Design review of a minibinder against an aminoglycoside phosphotransferase domain-containing protein

Target, from leotiomyceta (possibly a single domain of the protein): MALVPQSVNLEQRWDTLNRAARLKICEQLRLLILELRTLRHAPGEFFLGHINRKPLGDIVFTSENCPPAGPFASVAEFHDWMSTTIKTPLRHHFPGKEVSEIPDAYREAMSDDWDVVFTHADLHPSNVMVSDESNESSCKITAIIDWRQSGWYPDYWEFCKAAYTADVYGEWLDVYIPLFLDEPSCVDT

Starting binder, 64 residues: MKYSLITLYVRMLFTQQVLIEAGLDDPDIISDAHRWLRENPDEVQLEYKDPREEFIRKARARQQ

Folding the sequences together gives this model.
């Protein structure tokens, strides 16, 4: 997706859009997410990770002190890795135990039954390019940029990351994100 | 709830990685952050776009 000369990012344009224009942009985002979720691994090549089976590249995983996040052969492996990562900083509270021996009631209760989908992983307004026309009713998405964190994640990841990084004052979290990303549902358990 | 569990777990992971990167990797600080998240599942993030700075401010406020 190429940047066009008349594009600005959605963060820059947002305050000038009326509600109808904002809803139209969200509908376009929803269609994009659905399209991404039609992508499939090559036959026999199922994994969680970045392109070419590299570790997942979400910025939360790329600090120098974080062990590589994958690639993983299953959602269960990813969840086990998350459990180890969550417990490791706490090991000094459990002298004489290996990290694997530290209890994790949340990991025990968690389902591993999630679809793995292609995920942008950094979907916020400054990465959404839109047309910069004076008529706000014609404002539309021209590109999605900055795919450096993208990869094959469980289908809950896009929502969780977007919600975590959303502006706390903004309607973005409360009103607009739910229009294009579904919260993980207990119905799926 | 499954949704509530996975969302909480991911938030716990995100928050601790932010704290660790900021040099706030004391096990007591990390444990307190995990507990705060469990006790405040509906807490709206502050106006702050950089999640590292936001979590540092909240962690420091709790240590007063």
């Amino acid at each position: 997706m190429a940047l066009v000369p008349q594009s600005v990012n959605l963060e820059q344009r947002w305050d000038t859009l009326n509600r109808a224009a904002r809803l139209k942009i969200c509908e376009q985002l929803r269609l994009l997410i659905l399209e991404l979720r039609t992508l499939r691994h090559a036959p026999g090549e199922f994994f969680l990770g970045h392109i070419n089976r590299k570790p997942l590249g979400d910025i939360v995983f790329t600090s120098e002190n974080c062990p590589p996040a994958g690639p993983f052969a299953s959602v269960a492996e990813f969840h086990d890795w998350m459990s180890t990562t969550i417990k490791t900083p706490l090991r000094h509270h459990f002298p004489g135990k290996e990290v694997s021996e530290i209890p994790d009631a949340y990991r025990e209760a968690m389902s591993d039954d999630w679809d793995v989908v292609f995920t942008h992983a950094d979907l916020h307004p400054s990465n959404v390019m839109v047309s910069d026309e004076s008529n706000e009713s014609s404002c539309k998405i021209t590109a999605i940029i900055d795919w450096r964190q993208s990869g094959w994640y469980p289908d809950y990841w896009e929502f969780c990351k977007a919600a975590y990084t959303a502006d706390v004052y903004g309607e973005w979290l409360d009103v607009y994100i739910p229009l294009f990303l579904d919260e993980p549902s207990c119905v799926d358990t | 709830m499954k949704y509530s569990l996975i969302t909480l777990y991911v938030r716990m992971l995100f928050t601790q990685q932010v704290l660790i990167e900021a040099g706030l990797d004391d096990p007591d600080i990390i444990s307190d952050a995990h507990r705060w998240l469990r006790e405040n599942p509906d807490e709206v993030q502050l106006e702050y776009k950089d999640p590292r700075e936001e979590f540092i401010r909240k962690a420091r406020a709790r240590q007063q």

The site was largely helical and hydrophobic. The binder's first helix lay across the target's Val60, Ile86, Tyr106, Met110, Trp157 and Tyr164. Its second helix met the target's Pro89, Leu90 and His93, and its third reached the target's Val168. Below, residues belong to the binder unless identified as the target's. All structures and effects on binding came from computer prediction, not laboratory testing.

Lysine in place of Thr7, with methionine in place of His34, was expected to bind about as well as the starting design. Lys7 formed a salt bridge with the target's Glu183, but Tyr3 lost contact with that residue, possibly offsetting the gain. Neither swap was kept.

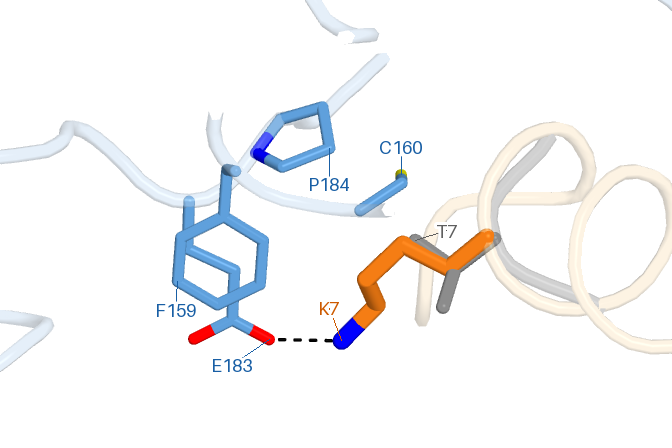
Lysine (orange) in place of Thr7 (gray), with target residues including Cys160, Glu183 and Pro184 in blue. Throughout, dashed lines are the polar contacts of just the one model drawn; the text counts only contacts that most of the models share.

Alanine in place of Glu43, with lysine in place of Arg52, showed improved predicted binding. Arg52 had made no lasting contact, whereas Lys52 lay against the target's Tyr164 and hydrogen-bonded to its backbone. Position 43 stayed off the interface, though its contribution could not be separated. This design became the running best.

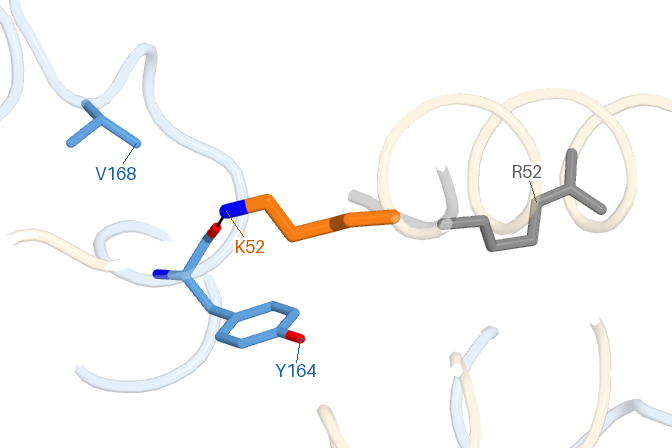
Lysine in place of Arg52, with the target's Tyr164 and Val168.

Aspartate in place of Lys2, tyrosine in place of Phe14, tryptophan in place of Phe55 and phenylalanine in place of Ile56: a worse predicted binder. Tyr14 gained hydrogen bonds to the target's Asp58 and Lys161 but left its Trp157, and positions 55 and 56 both left the target's Ile59. The polar gains apparently did not repay the lost packing.

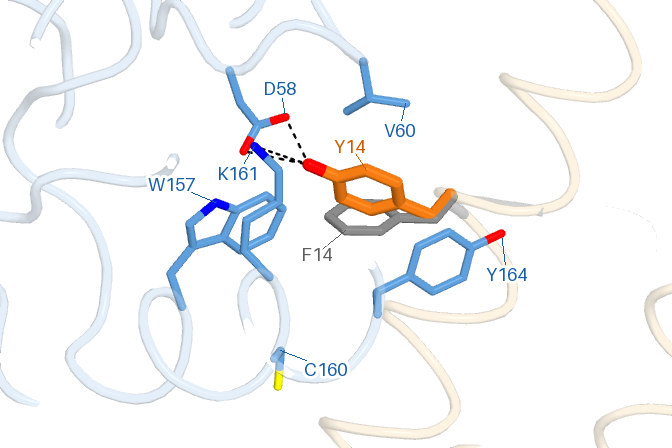
Tyrosine in place of Phe14, with the target's Asp58, Trp157 and Lys161.

A design with methionine in place of Leu8, leucine in place of Pro27, glutamine in place of Ser31 and leucine in place of Ile56 was predicted to bind less avidly than the running best. Leu27 and Gln31 met the target's Leu90 as Ile30 lost it, and Leu56 missed the target's Ile59. No single cause stood out.

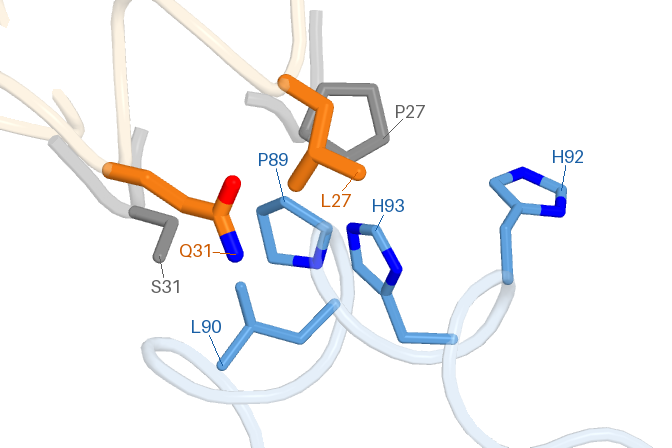
Leucine in place of Pro27 and glutamine in place of Ser31, with the target's Leu90 and His93.

Glycine in place of Phe14, with glutamate in place of Ile30, showed greatly reduced predicted binding. The complex could not be modelled reliably. Plausibly, it was costly to remove a ring from the target's Val60, Trp157 and Tyr164 while putting a charge beside its nonpolar Pro89 and Leu90.

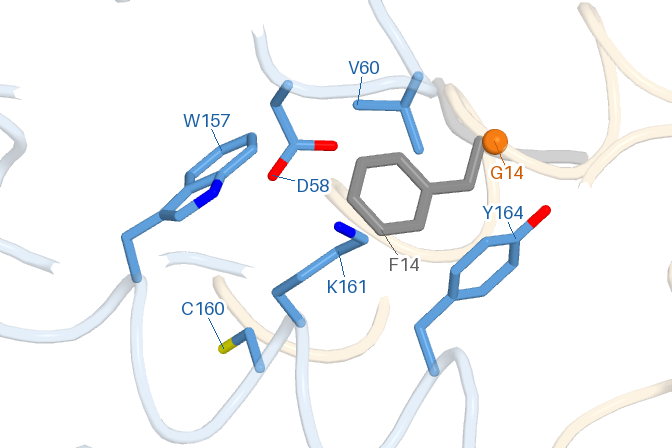
Glycine in place of Phe14, with the target's Val60, Trp157 and Tyr164.

Tyrosine in place of Leu5, lysine in place of Tyr9, valine in place of Leu46 and isoleucine in place of Phe55: a weaker binder in prediction. Lys9 formed a salt bridge with the target's Asp104 but gave up tyrosine's contacts with its Met82 and Ser83. The smaller Val46 and Ile55 also shed packing, so several losses may have combined.

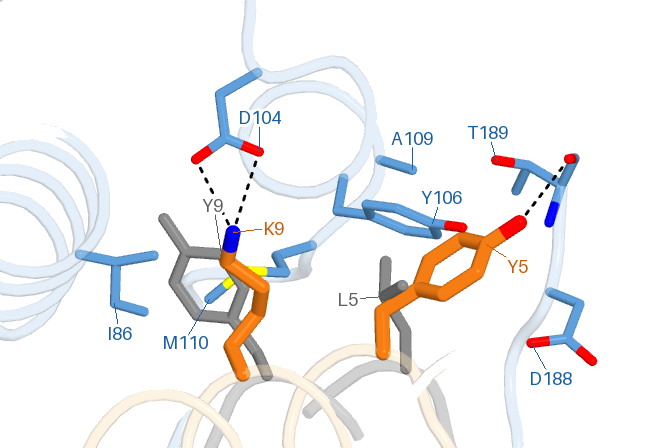
Lysine in place of Tyr9 and tyrosine in place of Leu5, with the target's Asp104, Tyr106 and Met110.

Isoleucine in place of Gln17, with aspartate in place of His34, was expected to bind less tightly than the running best. Ile17 still touched the target's Val60, but neighbouring Gln16 shifted its hydrogen bond and left the target's Pro89. Asp34 brought a charge near the target's hydrophobic Ile86 and Leu90, which may have hurt.

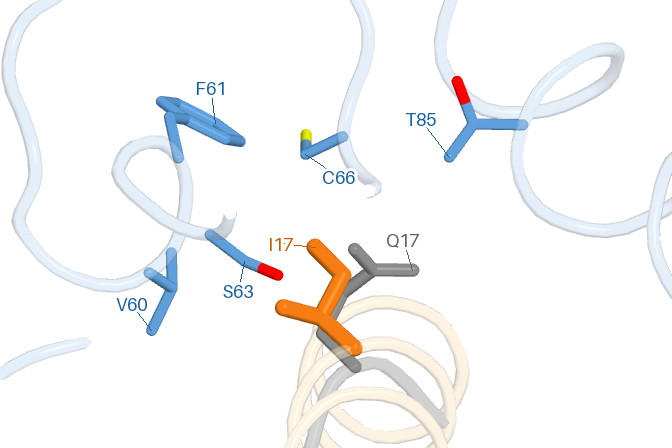
Isoleucine in place of Gln17, with the target's Val60 and Thr85.

Serine in place of Pro27, with arginine in place of Ile30, showed reduced computed binding. Ser27 hydrogen-bonded to the target's His93 and Arg30 to the target's Pro89 backbone, but packing against the target's Leu90 and His92 disappeared. This patch seemed to prefer nonpolar cover.

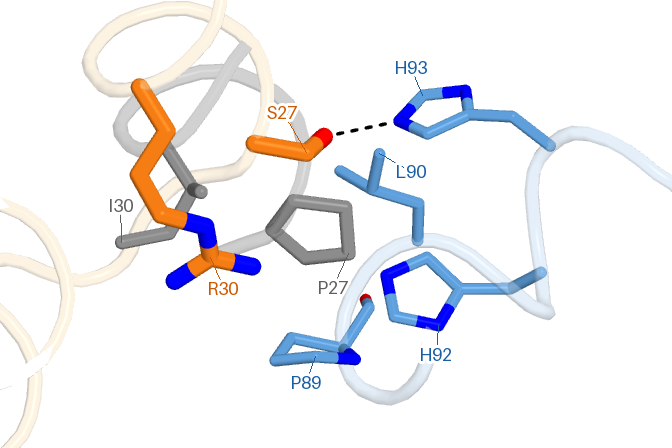
Serine in place of Pro27 and arginine in place of Ile30, with the target's Pro89 and His93.

Isoleucine in place of Pro27 and glycine in place of Ala59: essentially no change in predicted binding. Ile27 kept proline's partners and added the target's Leu90, while Gly59 only grazed the target's Ile59. The effects may have cancelled, and the running best stood.

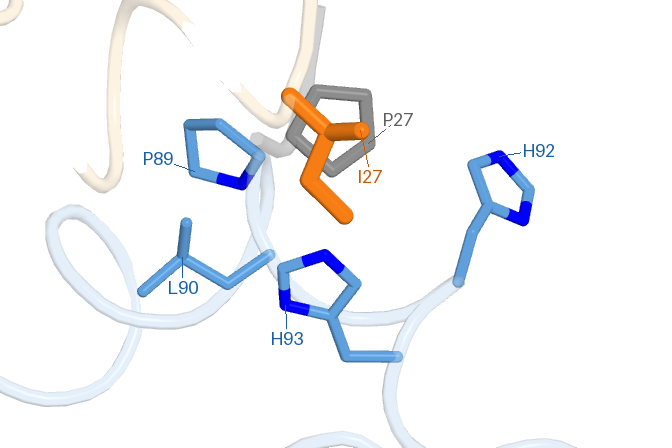
Isoleucine in place of Pro27, with the target's Leu90, His92 and His93.

Serine in place of Lys52, with tyrosine in place of Phe55, was predicted to bind less avidly than the running best. The short serine lost the hydrogen bond to the target's Tyr164 backbone, and Tyr55 came away from the target's Ile59 and Val60. Either could have loosened the third helix.

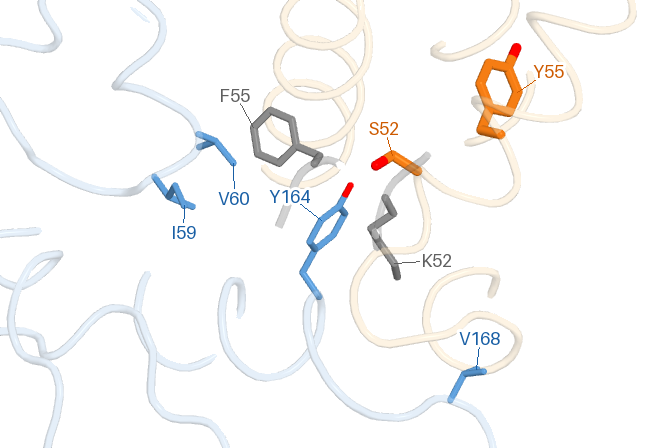
Serine in place of Lys52 and tyrosine in place of Phe55, with the target's Ile59, Val60 and Tyr164.

Methionine in place of each of Thr15, Ile20 and Ile30, with tyrosine in place of Gln64, showed weaker modelled binding. Met15 lacked threonine's hydrogen bond to the target's Tyr164, and Met30 kept the target's Leu90 but not its Pro89. A new hydrogen bond from the Tyr64 backbone to the target's Arg148 apparently did not compensate.

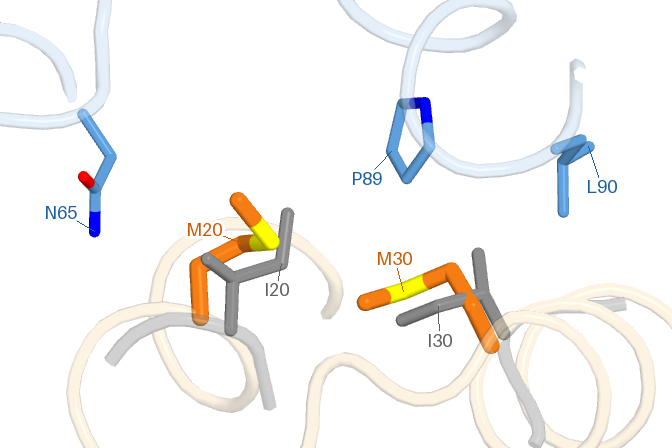
Methionine in place of Ile30 and Ile20, with the target's Asn65, Pro89 and Leu90.

Valine in place of Ile6 and arginine in place of Asp28: no clear change in predicted binding. Val6 retained isoleucine's contacts with the target's Met110, Trp114, Tyr156 and Pro184. Arg28 lost the hydrogen bond to the target's His93, suggesting that it was dispensable. Neither swap was kept.

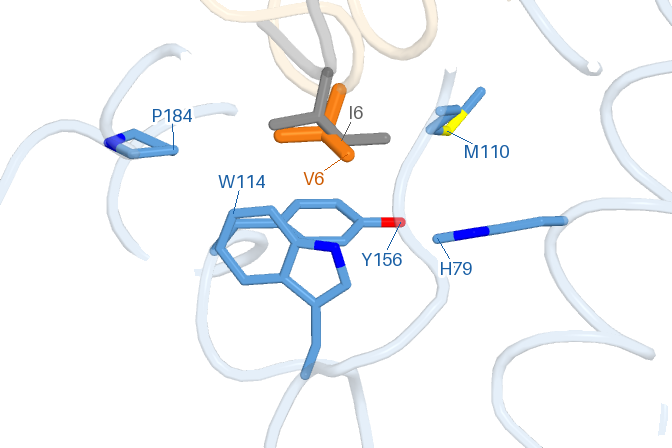
Valine in place of Ile6, with the target's Met110, Trp114 and Tyr156.

A design with tryptophan in place of Leu5, methionine in place of Tyr9, serine in place of Ile20 and lysine in place of Arg60 was predicted to bind far less avidly than the running best. Met9 lost tyrosine's hydrogen bonds to the target's Ser83 and Asp104, and Trp5 left the target's Met110. Lys60, although still positive, lost arginine's salt bridge to the target's Asp122 and hydrogen bond to its His124. These losses probably outweighed a new hydrogen bond from Ser20 to the target's Asn65.

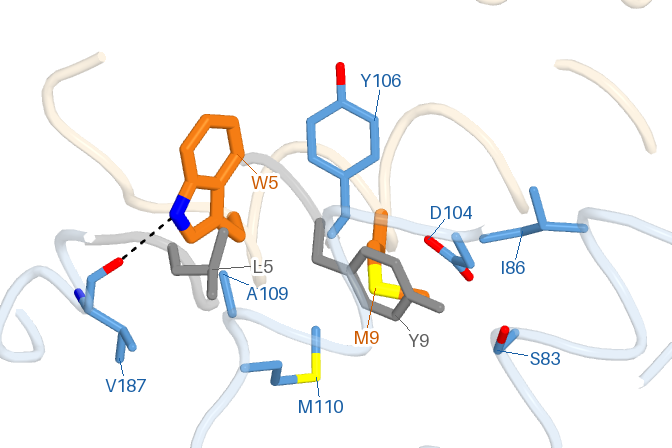
Methionine in place of Tyr9 and tryptophan in place of Leu5, with the target's Ser83, Asp104 and Met110.

Leucine in place of Ile30, arginine in place of Trp36, glutamate in place of Gln45 and alanine in place of Leu46 together showed improved predicted binding. Glu45 settled against the target's Tyr164, which glutamine had only brushed. Leu30 kept just the target's Pro89, Ala46 kept just the target's Tyr169, and position 36 stayed off the interface. The contacts did not clearly explain the gain. All four swaps passed into the running best.

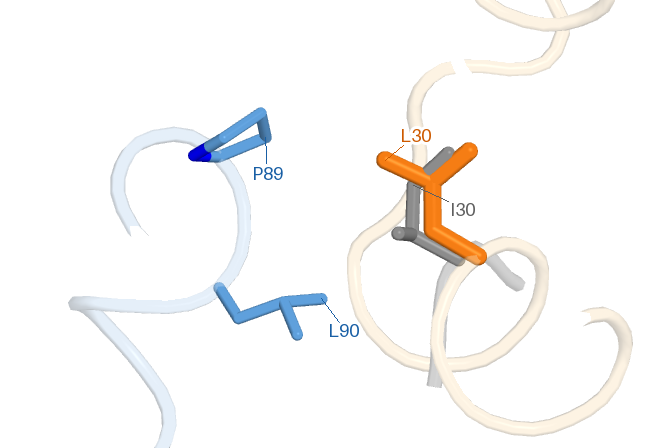
Leucine in place of Ile30, with the target's Pro89 and Leu90.

Threonine in place of Ile29, isoleucine in place of Leu30, phenylalanine in place of His34 and methionine in place of Leu37: much the same predicted binding. Ile30 regained the target's Leu90 and Phe34 rested on the target's Ile86 and Leu90, while positions 29 and 37 stayed clear. Contacts lost nearby may have balanced this, and the design was not adopted.

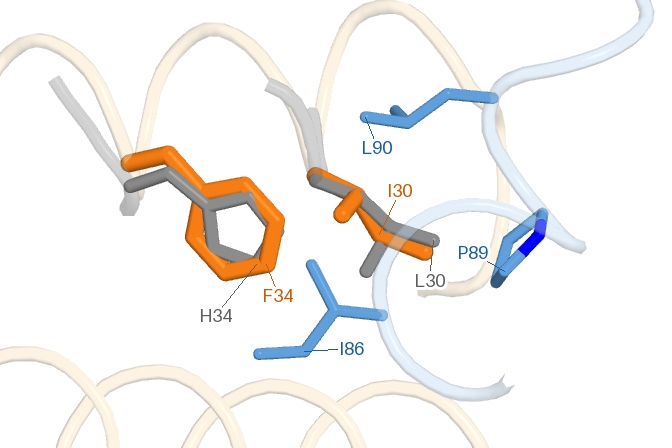
Isoleucine in place of Leu30 and phenylalanine in place of His34, with the target's Ile86, Pro89 and Leu90.

Tyrosine in place of Leu5, with isoleucine in place of Phe14, was expected to bind about as well as the running best, which was retained. Tyr5 hydrogen-bonded to the target's backbone at Ala105 and Tyr106. That may have made up for Ile14, which held the target's Val60 and Tyr164 but lost its Trp157 and Lys161.

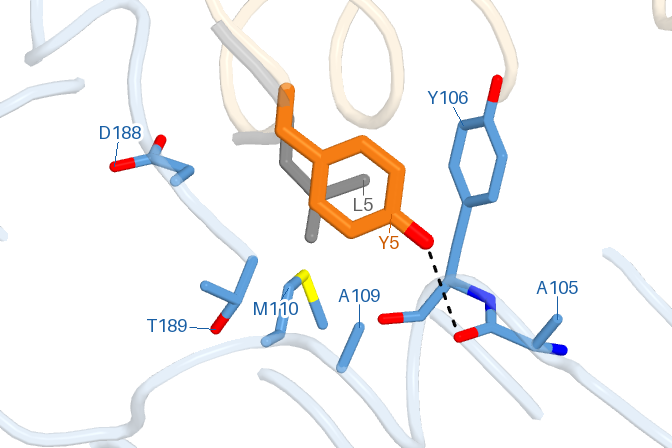
Tyrosine in place of Leu5, with the target's Ala105, Tyr106 and Asp188.

Leucine in place of Ile6, aspartate in place of both Leu13 and Glu21, and arginine in place of Lys52 showed sharply reduced predicted binding. No dependable bound arrangement emerged. Asp13 was a natural suspect, since it put a charge where leucine had nestled against the target's Met82, Thr85 and Ile86, but its effect was not isolated.

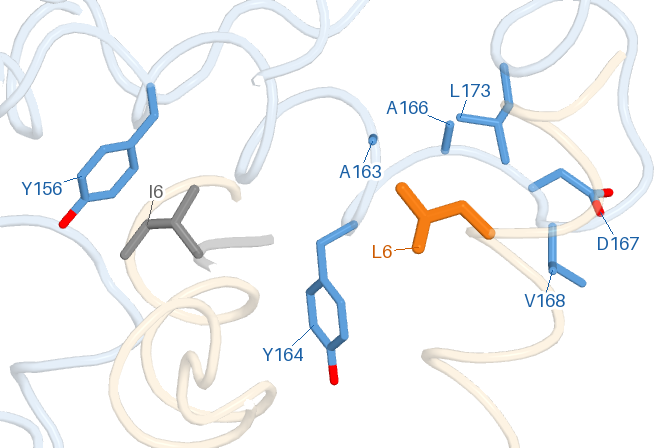
Leucine in place of Ile6, overlaid on the earlier design's pose, with the target's Tyr156, Tyr164 and Val168.

Tyrosine in place of Met12 and leucine in place of Phe55: a poorer predicted binder. Tyr12 only skimmed the target's Ile86 and Tyr106, where methionine had fitted closely, and Leu55 lost the target's Ile59 and Val60. Either loss of packing could have been responsible.

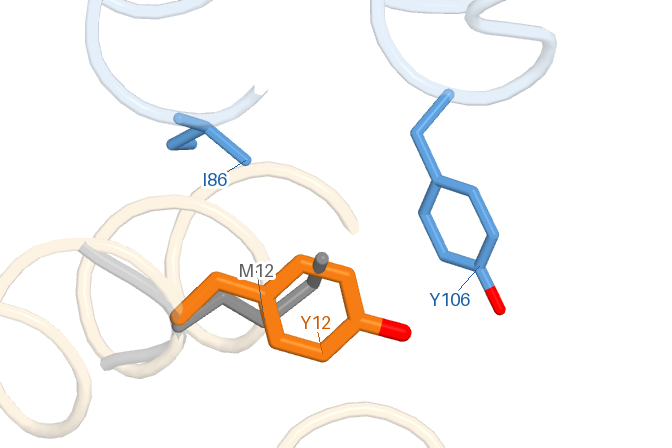
Tyrosine in place of Met12, with the target's Ile86 and Tyr106.

The best design overall carried Leu30, Arg36, Ala43, Glu45, Ala46 and Lys52, and was predicted to bind far better than the start.

Its sequence: MKYSLITLYVRMLFTQQVLIEAGLDDPDILSDAHRRLRENPDAVEAEYKDPKEEFIRKARARQQ

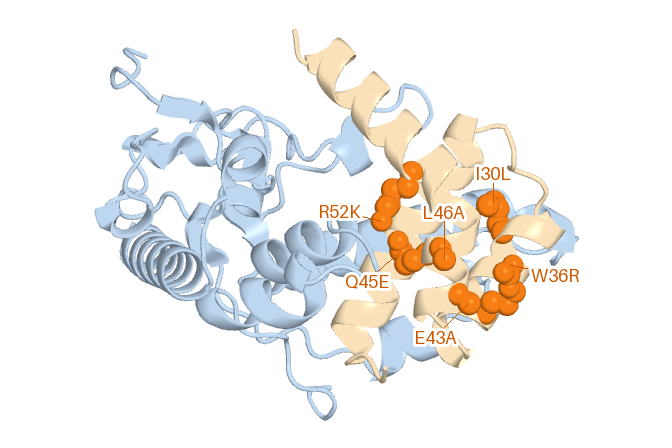
The whole final complex, with the target pale blue, the binder pale orange and side chains that differ from the start as orange spheres.

Because swaps always came in groups, the preferences at each position remained inferences. The predictions favored a hydrophobic first helix, with isoleucine or valine at 6, methionine at 12, leucine at 13 and a substantial nonpolar side chain at 14. Tyrosine at 9 supplied both packing and hydrogen bonds to the target's Ser83 and Asp104. On the other helices, the predictions favored leucine or isoleucine at 30 against the target's Pro89, lysine at 52 for the target's Tyr164 backbone, phenylalanine at 55 over the target's Ile59 and Val60, and arginine at 60 beside the target's Asp122. They argued against charges at 13 or 30, glycine at 14, replacing Tyr9 or Phe55, and, in most cases, trading hydrophobic packing for extra hydrogen bonds.